Shaping a nanobody against an Acinetobacter TetR-type regulator

Our target is an Acinetobacter transcriptional regulator with a TetR C-terminal domain of the Proteobacteria type. The site is mostly helical, a patch of leucines, isoleucines and aromatic rings with polar residues among them and a short loop alongside.

Here is the target, possibly just one domain of the protein: MCQRALSIIYLPEAMKLDRVLFELAAEQSPLTQQFFDASHSRMGNVWCGFFEQAITLNFIQADDPLKQTELIVALMLGTRHHKVLLGLDSVPTTVEIEQMIEQAIELFLLKYQPKF

And here is the starting nanobody: QVQLQESGGGVVGPGGSLRLACAFSGRLGSSTAIAWFRQTPGEERDFVAAIILKLGITSYGDFVEGRFTITRDNAKNTVNLQMNFLKPEDTADYYCAAIDLFEPGPEYTYWGQGTQVTVSS

Backbone model:
């Protein structure tokens, strides 16, 4: 599912929406919130489900879901996503996406694995 | 469609060992964990151990206390649970499941039929 989410983020239609969001924000448009909600509102419950399952399987400790979401999203996107939106880098290949997800999961679990 | 089949259950004396196997087939995603659960009649399922197939990262339930080891055999598409120092309290039906960590819900979770482990004096 992280693989599907990253694949969707790099679709031409999704990148167009992201660029529109930045343009609206630069113009201080009141539509910025509306467009953000329309394009991003479905993602929150996906991450809550992941954390719940990972806790149940004892892969991670519980924490604030917002903090955990911000970390895993940051690890998955890296700087590559910003560069692609600017036209300074290419869309990652399927193999690159798989490697990015694997690294993101490994680092996330290193931070949150149950130990004291 | 994903299919899971457990094997290796049986009867053993206290302090004995058993090795369970979970054979899996079908398409599994890169975020799939194979997990073992156990259940006694009238009780909820207890989490025993899990492994993230692609990454090889493992986890264990608290009651395991180092007695069990989960491993994968990529050549045979199996996940094994080596159970050592078995206690009567370990008597249960043991189930393997394929769980997608990023797709919660019963339509993304697949269960085997179970294998009985009995630890008797």
């Amino acid at each position: 599912m992280c693989q599907r989410a990253l694949s969707i983020i790099y679709l031409p239609e999704a990148m167009k929406l992201d660029r529109v969001l930045f343009e609206l924000a630069a113009e201080q448009s009141p539509l910025t919130q509306q467009f953000f909600d329309a394009s991003h509102s479905r993602m929150g419950n996906v991450w809550c489900g992941f954390f719940e399952q990972a806790i149940t399987l004892n892969f991670i400790q519980a924490d604030d879901p917002l903090k955990q979401t911000e970390l895993i999203v940051a690890l998955m996107l890296g700087t590559r996503h910003h560069k692609v939106l600017l036209g300074l880098d290419s869309v990652p290949t399927t193999v690159e996406i798989e490697q990015m997800i694997e690294q993101a999961i490994e680092l996330f679990l290193l931070k949150y694995q149950p130990k004291f | 469609q994903v299919q899971l089949q457990e094997s290796g259950g049986g009867v053993v004396g206290p302090g004995g060992s058993l090795r369970l196997a979970c054979a899996f087939s079908g398409r599994l995603g890169s975020s799939t964990a194979i997990a073992w659960f156990r259940q006694t009649p009238g009780e909820e399922r207890d989490f025993v151990a899990a492994i993230i197939l692609k990454l090889g990262i493992t986890s264990y339930g608290d009651f395991v206390e180092g007695r069990f080891t989960i491993t994968r055999d990529n050549a045979k598409n199996t996940v094994n649970l080596q159970m050592n120092f078995l206690k009567p309290e370990d008597t249960a039906d043991y189930y393997c499941a394929a769980i997608d960590l990023f797709e919660p819900g019963p339509e993304y979770t697949y269960w085997g039929q179970g294998t009985q482990v009995t630890v008797s004096s």

Every structure and binding effect here is a computed estimate that experiments would have to confirm. Numbering runs sequentially along each chain and follows no antibody scheme. We compare each variant with the parent, meaning the best design so far.

At the start, the binder's CDR2 loop covers target Phe59 and the helix from Glu102 to Leu109. From CDR3, binder Phe102 settles against target Trp47, Phe50 and Ile105.

We begin with A33G and I57L. Binder Ala33 grazes target Leu57 and Phe59, while binder Ile57 rests on target Phe59 and Leu109. In silico, affinity declines sharply relative to the parent. No reliable complex emerges, so we cannot tell which swap is responsible.

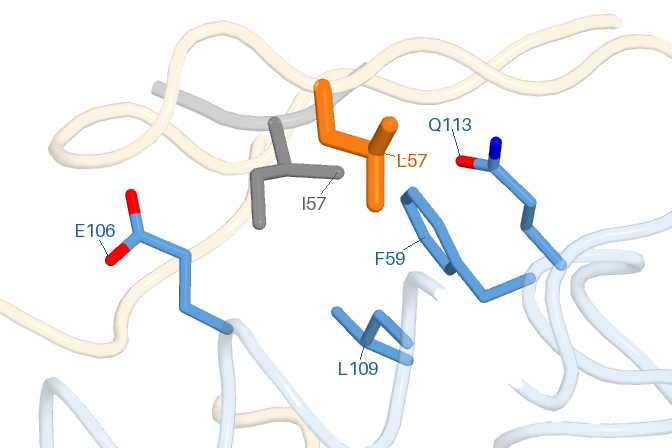
The I57L swap near target Phe59 and Leu109, with the old side chain gray, the new one orange and target residues blue. Throughout, dashed lines are the polar contacts of just the one model drawn; the text goes by what most predictions agree on, which may be fewer bonds.

Next come S59D, L101D and P104M. Binder Ser59 hydrogen-bonds to the backbone of target Leu57, while binder Leu101 and Pro104 lie against target Phe50 and Gly49, respectively. This variant is predicted to lose much of its affinity. Its placement is uncertain, but burying two carboxylates, one beside an aromatic ring, would plausibly be costly.

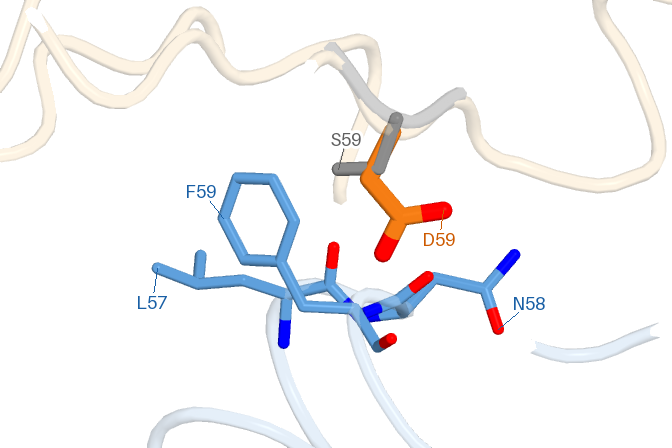
S59D laid onto the parent's pose, beside target Leu57, Asn58 and Phe59.

Now take A50L alone, which enlarges a side chain touching target Phe59. The predicted effect is that binding gets much weaker. There is no trustworthy pose to inspect, though a space that suits a methyl group may be too tight for leucine.

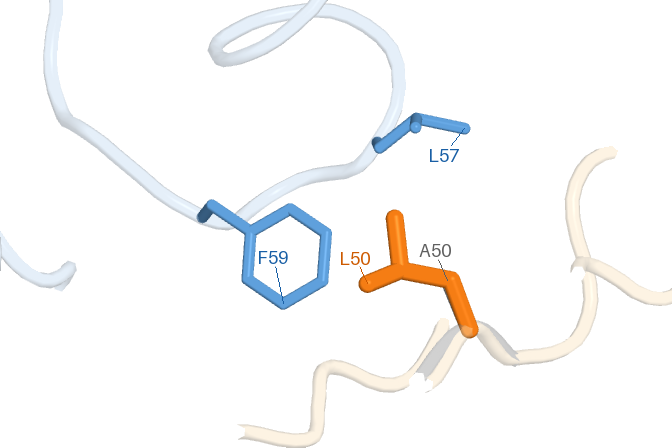
A50L laid onto the parent's pose, beside target Leu57 and Phe59.

Another variant combines S31H, L101M and P104F. Binder Ser31 has no steady partner, and the other two residues cover target Phe50 and Gly49. Computed affinity falls far below the parent's. No convincing pose is found; crowding by the new ring is one possibility, but the swaps cannot be separated.

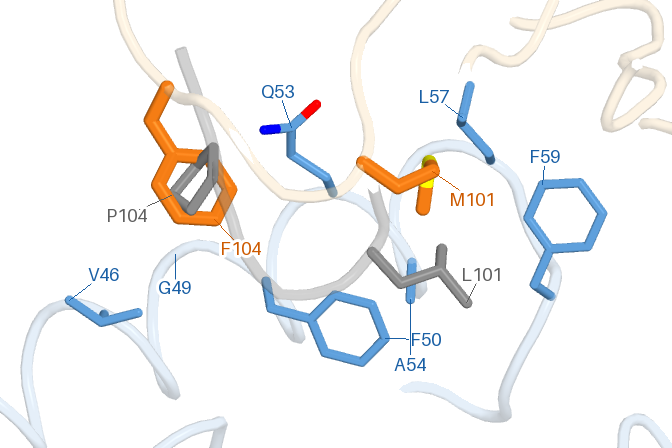
L101M and P104F, with target Gly49, Phe50 and Gln53.

Consider A35M, L55I and E103D. Binder Ala35 brushes target Leu57, binder Leu55 lies along target Glu102, Ile105 and Glu106, and binder Glu103 forms a salt bridge with target Arg4. The variant is expected to lose a great deal of affinity. Without a dependable pose, added bulk, altered branching and a shortened acid all remain suspects.

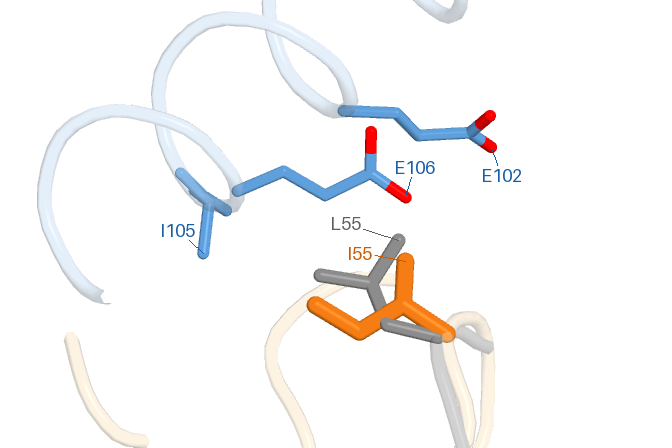
L55I laid onto the parent's pose, with target Glu102, Ile105 and Glu106.

With I57F, an aromatic ring replaces the binder isoleucine resting on target Phe59 and Leu109. The predicted effect is stronger binding. The ring keeps both partners and adds target Glu106 and Leu110, although some contacts elsewhere drop away. Its broad face probably covers this largely nonpolar patch more fully. This variant becomes the parent.

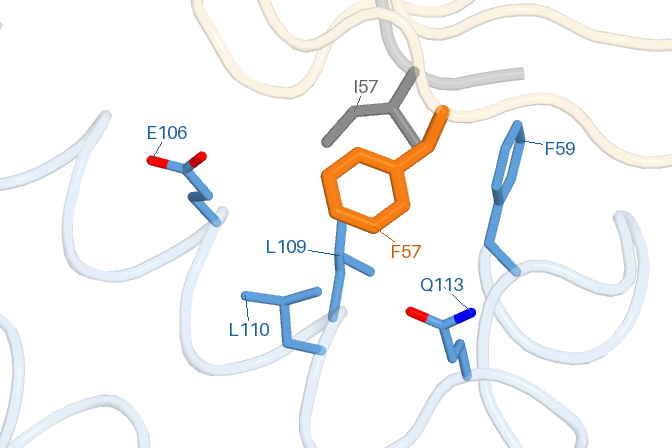
I57F among target Phe59, Glu106, Leu109 and Leu110.

On that background come S31M and T109R. Binder Ser31 now just reaches target Ile105, and binder Thr109 has no lasting contact. In silico, affinity improves over the parent. The methionine lies against target Glu102 and Ile105, the arginine hydrogen-bonds to target Gln53, and binder Lys54 regains a salt bridge with target Glu102. Both longer side chains seem to span gaps, and either could supply the gain. Both carry forward.

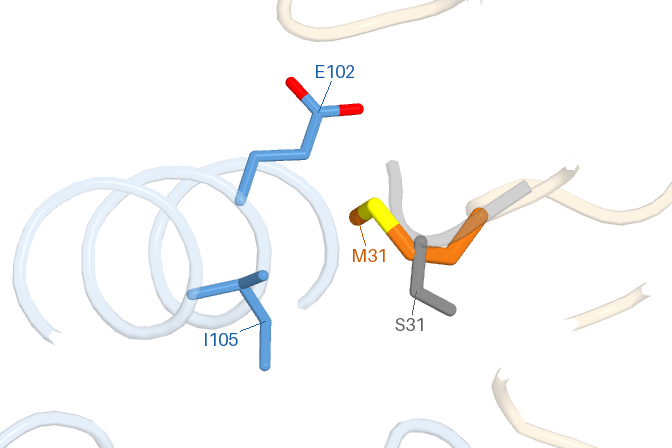
S31M beside target Glu102 and Ile105.

Next we pair F57L with D100L. Binder Phe57 touches target Phe59, Glu106, Leu109, Leu110 and Gln113, while the backbone of binder Asp100 hydrogen-bonds to target Gln53. The variant is predicted to lose affinity heavily. The backbone bond survives, but of the ring's partners, leucine keeps only target Leu109. That lost coverage is a reasonable explanation, though D100L may contribute.

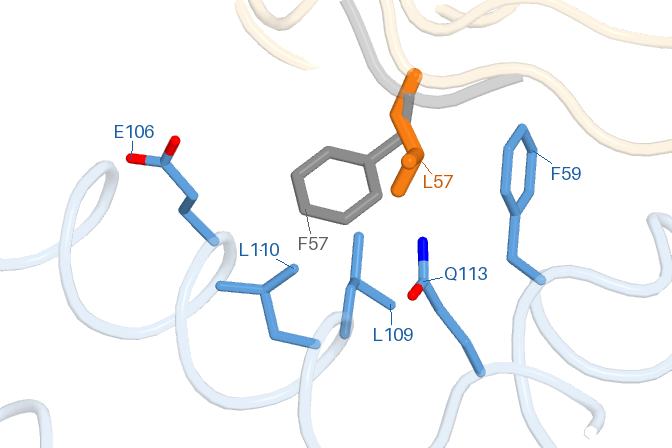
F57L with target Phe59, Glu106, Leu109, Leu110 and Gln113.

Now consider S30G, T32Y and Y108D. Binder Ser30 skims target Gln3, and the other two have no stable contact. The expected effect is that binding gets stronger. None of the new residues gains a partner, so their own contacts do not explain it. Elsewhere, binder Phe102 picks up target Gln3 and Leu6, while binder Asp100 loses its backbone bond, perhaps because the loops settle differently. All three swaps join the parent.

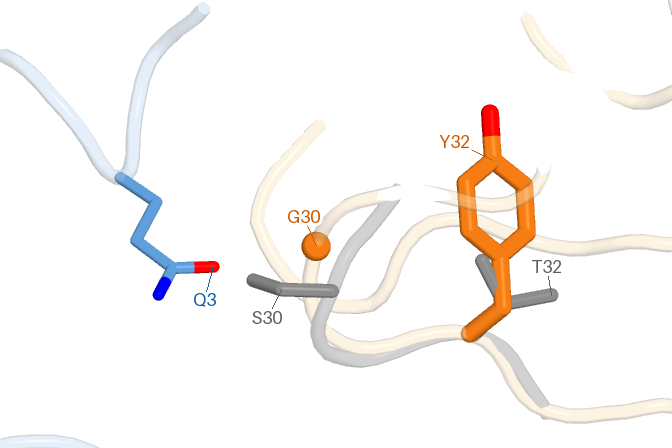
S30G and T32Y, shown with target Gln3.

L55H and S59A change the binder leucine on target Glu102, Ile105 and Glu106, and the serine bonded to target Leu57. Modelled affinity declines steeply relative to the parent. Histidine retains only target Glu106; alanine still touches target Asn58 and Phe59 but has no hydroxyl for the bond. Poorer helix packing and the missing bond could both matter.

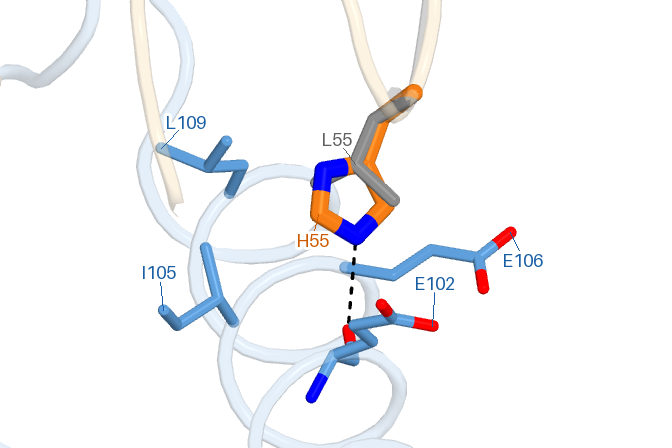
L55H beside target Glu102, Ile105 and Glu106.

Then we have A33L, S59R and F102W. Binder Ala33 contacts target Phe59, binder Ser59 holds the target loop, and binder Phe102 nestles among target Cys2, Gln3, Leu6, Val46, Trp47, Phe50 and Ile105. The variant is expected to lose much of its affinity. Leucine and arginine both find additional partners, but tryptophan touches only target Cys2 and Ile101. The larger ring appears not to fit the pocket, although its effect is not isolated.

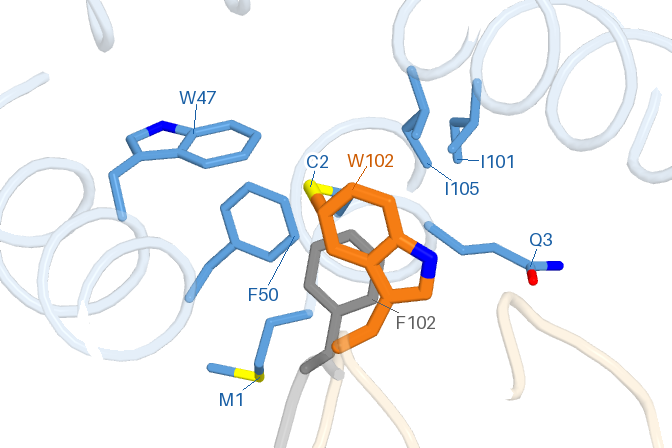
F102W with target Cys2, Trp47, Phe50, Ile101 and Ile105.

S59G and L101N replace the serine bonded to target Leu57 and the leucine against target Phe50. The predicted result is far weaker binding. The complex cannot be placed with confidence, but removing a hydroxyl and making a greasy contact polar could loosen two parts of the interface at once.

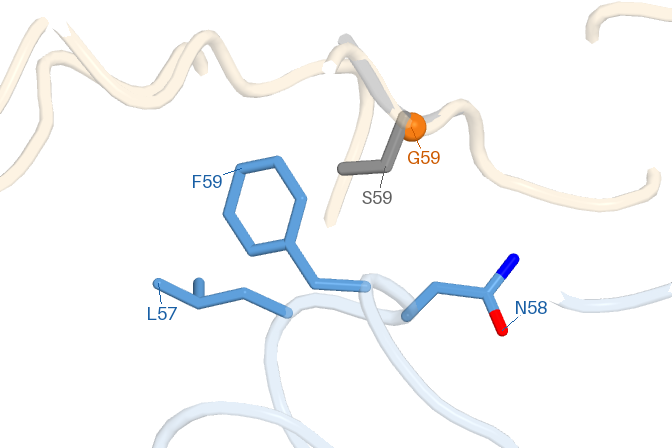
S59G laid onto the parent's pose, near target Leu57, Asn58 and Phe59.

Take M31N, I51V and L55I together. Binder Met31 and Leu55 share target Glu102 and Ile105, while binder Ile51 lightly meets target Phe59. In silico, affinity drops far below the parent's. Asparagine only grazes target Ile105, the new isoleucine loses target Glu102, and valine stays peripheral. A shorter polar side chain and a branch nearer the backbone may both cover this helix less well.

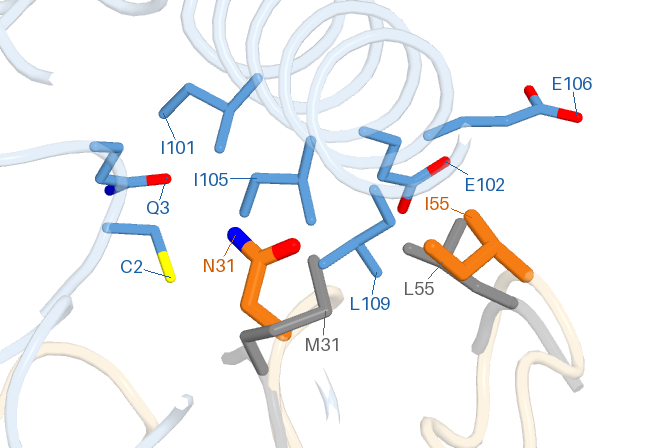
L55I and M31N, with target Glu102, Ile105 and Glu106.

What about M31W alone, replacing the methionine on target Glu102 and Ile105? This variant is predicted to lose affinity. Tryptophan keeps both partners and adds target Ile101, yet binder Phe102 loses target Gln3, Leu6 and Val46. The bulky ring may gain its local contact at the expense of the neighbouring pocket.

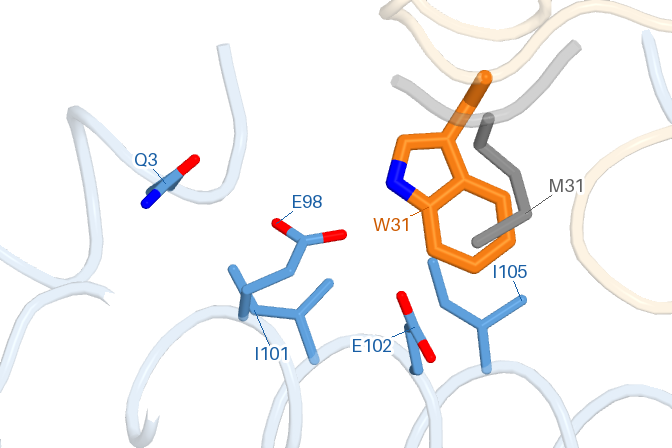
M31W beside target Ile101, Glu102 and Ile105.

Here is S59G by itself, at the serine that bonds to target Leu57 and touches target Asn58 and Phe59. The computed effect is that binding gets weaker. Glycine makes only glancing contact with all three, which suggests that the serine side chain secures this loop. The predicted loss is milder than when L101N came with it, implying that binder Leu101 matters too.

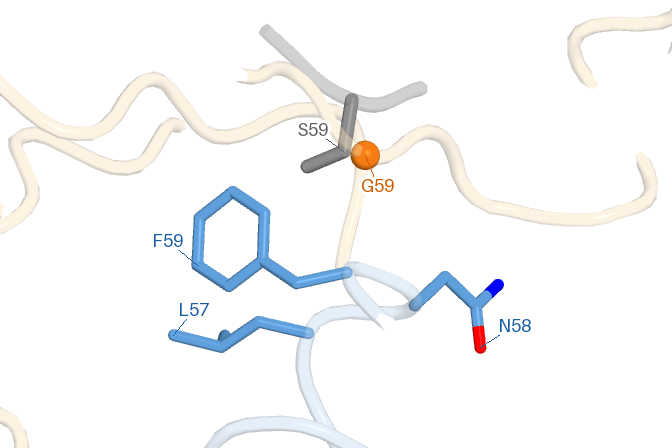
S59G with target Leu57, Asn58 and Phe59.

F57I and D108N change the ring on target Phe59, Glu106, Leu109 and Leu110, and an aspartate with no steady partner. Computed affinity declines relative to the parent. Isoleucine no longer reaches target Leu110, and asparagine finds no lasting contact. Since this reverses I57F, the missing ring is the likelier cause.

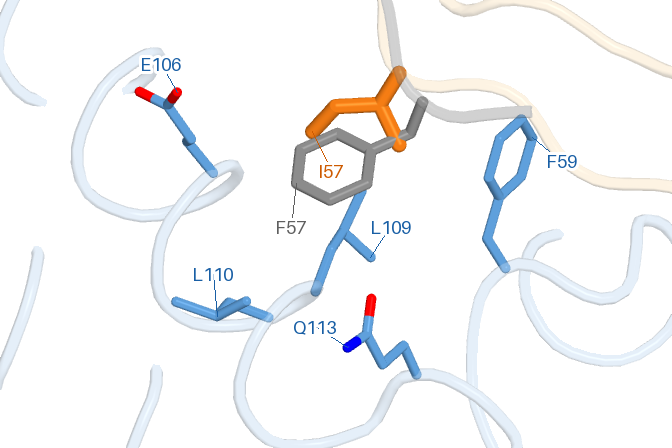
F57I among target Phe59, Glu106, Leu109 and Leu110.

The best design overall therefore carries S30G, S31M, T32Y, I57F, Y108D and T109R. It has a confidently modelled interface and is predicted to bind far better than the start.

Its sequence is: QVQLQESGGGVVGPGGSLRLACAFSGRLGGMYAIAWFRQTPGEERDFVAAIILKLGFTSYGDFVEGRFTITRDNAKNTVNLQMNFLKPEDTADYYCAAIDLFEPGPEDRYWGQGTQVTVSS

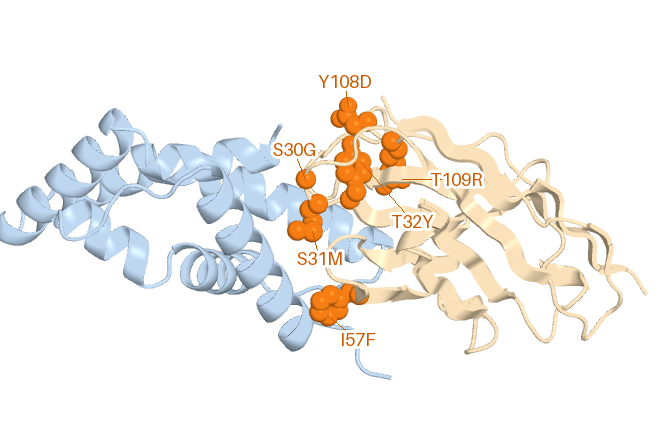
The whole final complex, with the target pale blue, the binder pale orange and side chains that differ from the start as orange spheres.

So what does this target want? The predictions favor a phenylalanine at binder position 57, spread across target Phe59, Leu109 and Leu110, and another at 102, in the pocket by target Trp47 and Phe50. They favor flexible or well-fitted nonpolar side chains around these rings: binder Met31 and Leu55 on the helix bearing target Ile105, and binder Leu101 on target Phe50. At the target loop, they favor a small alanine at binder position 50 and a hydrogen-bonding serine at 59, while binder Arg109 offers a bond to target Gln53.

The clearest things to avoid, judging by the predictions for single swaps, are extra bulk at binder position 50, tryptophan at 31, glycine at 59 and going without the ring at 57. Polar residues at binder positions 55 and 101 and tryptophan at 102 also look unfavorable, though that evidence comes only from combined swaps.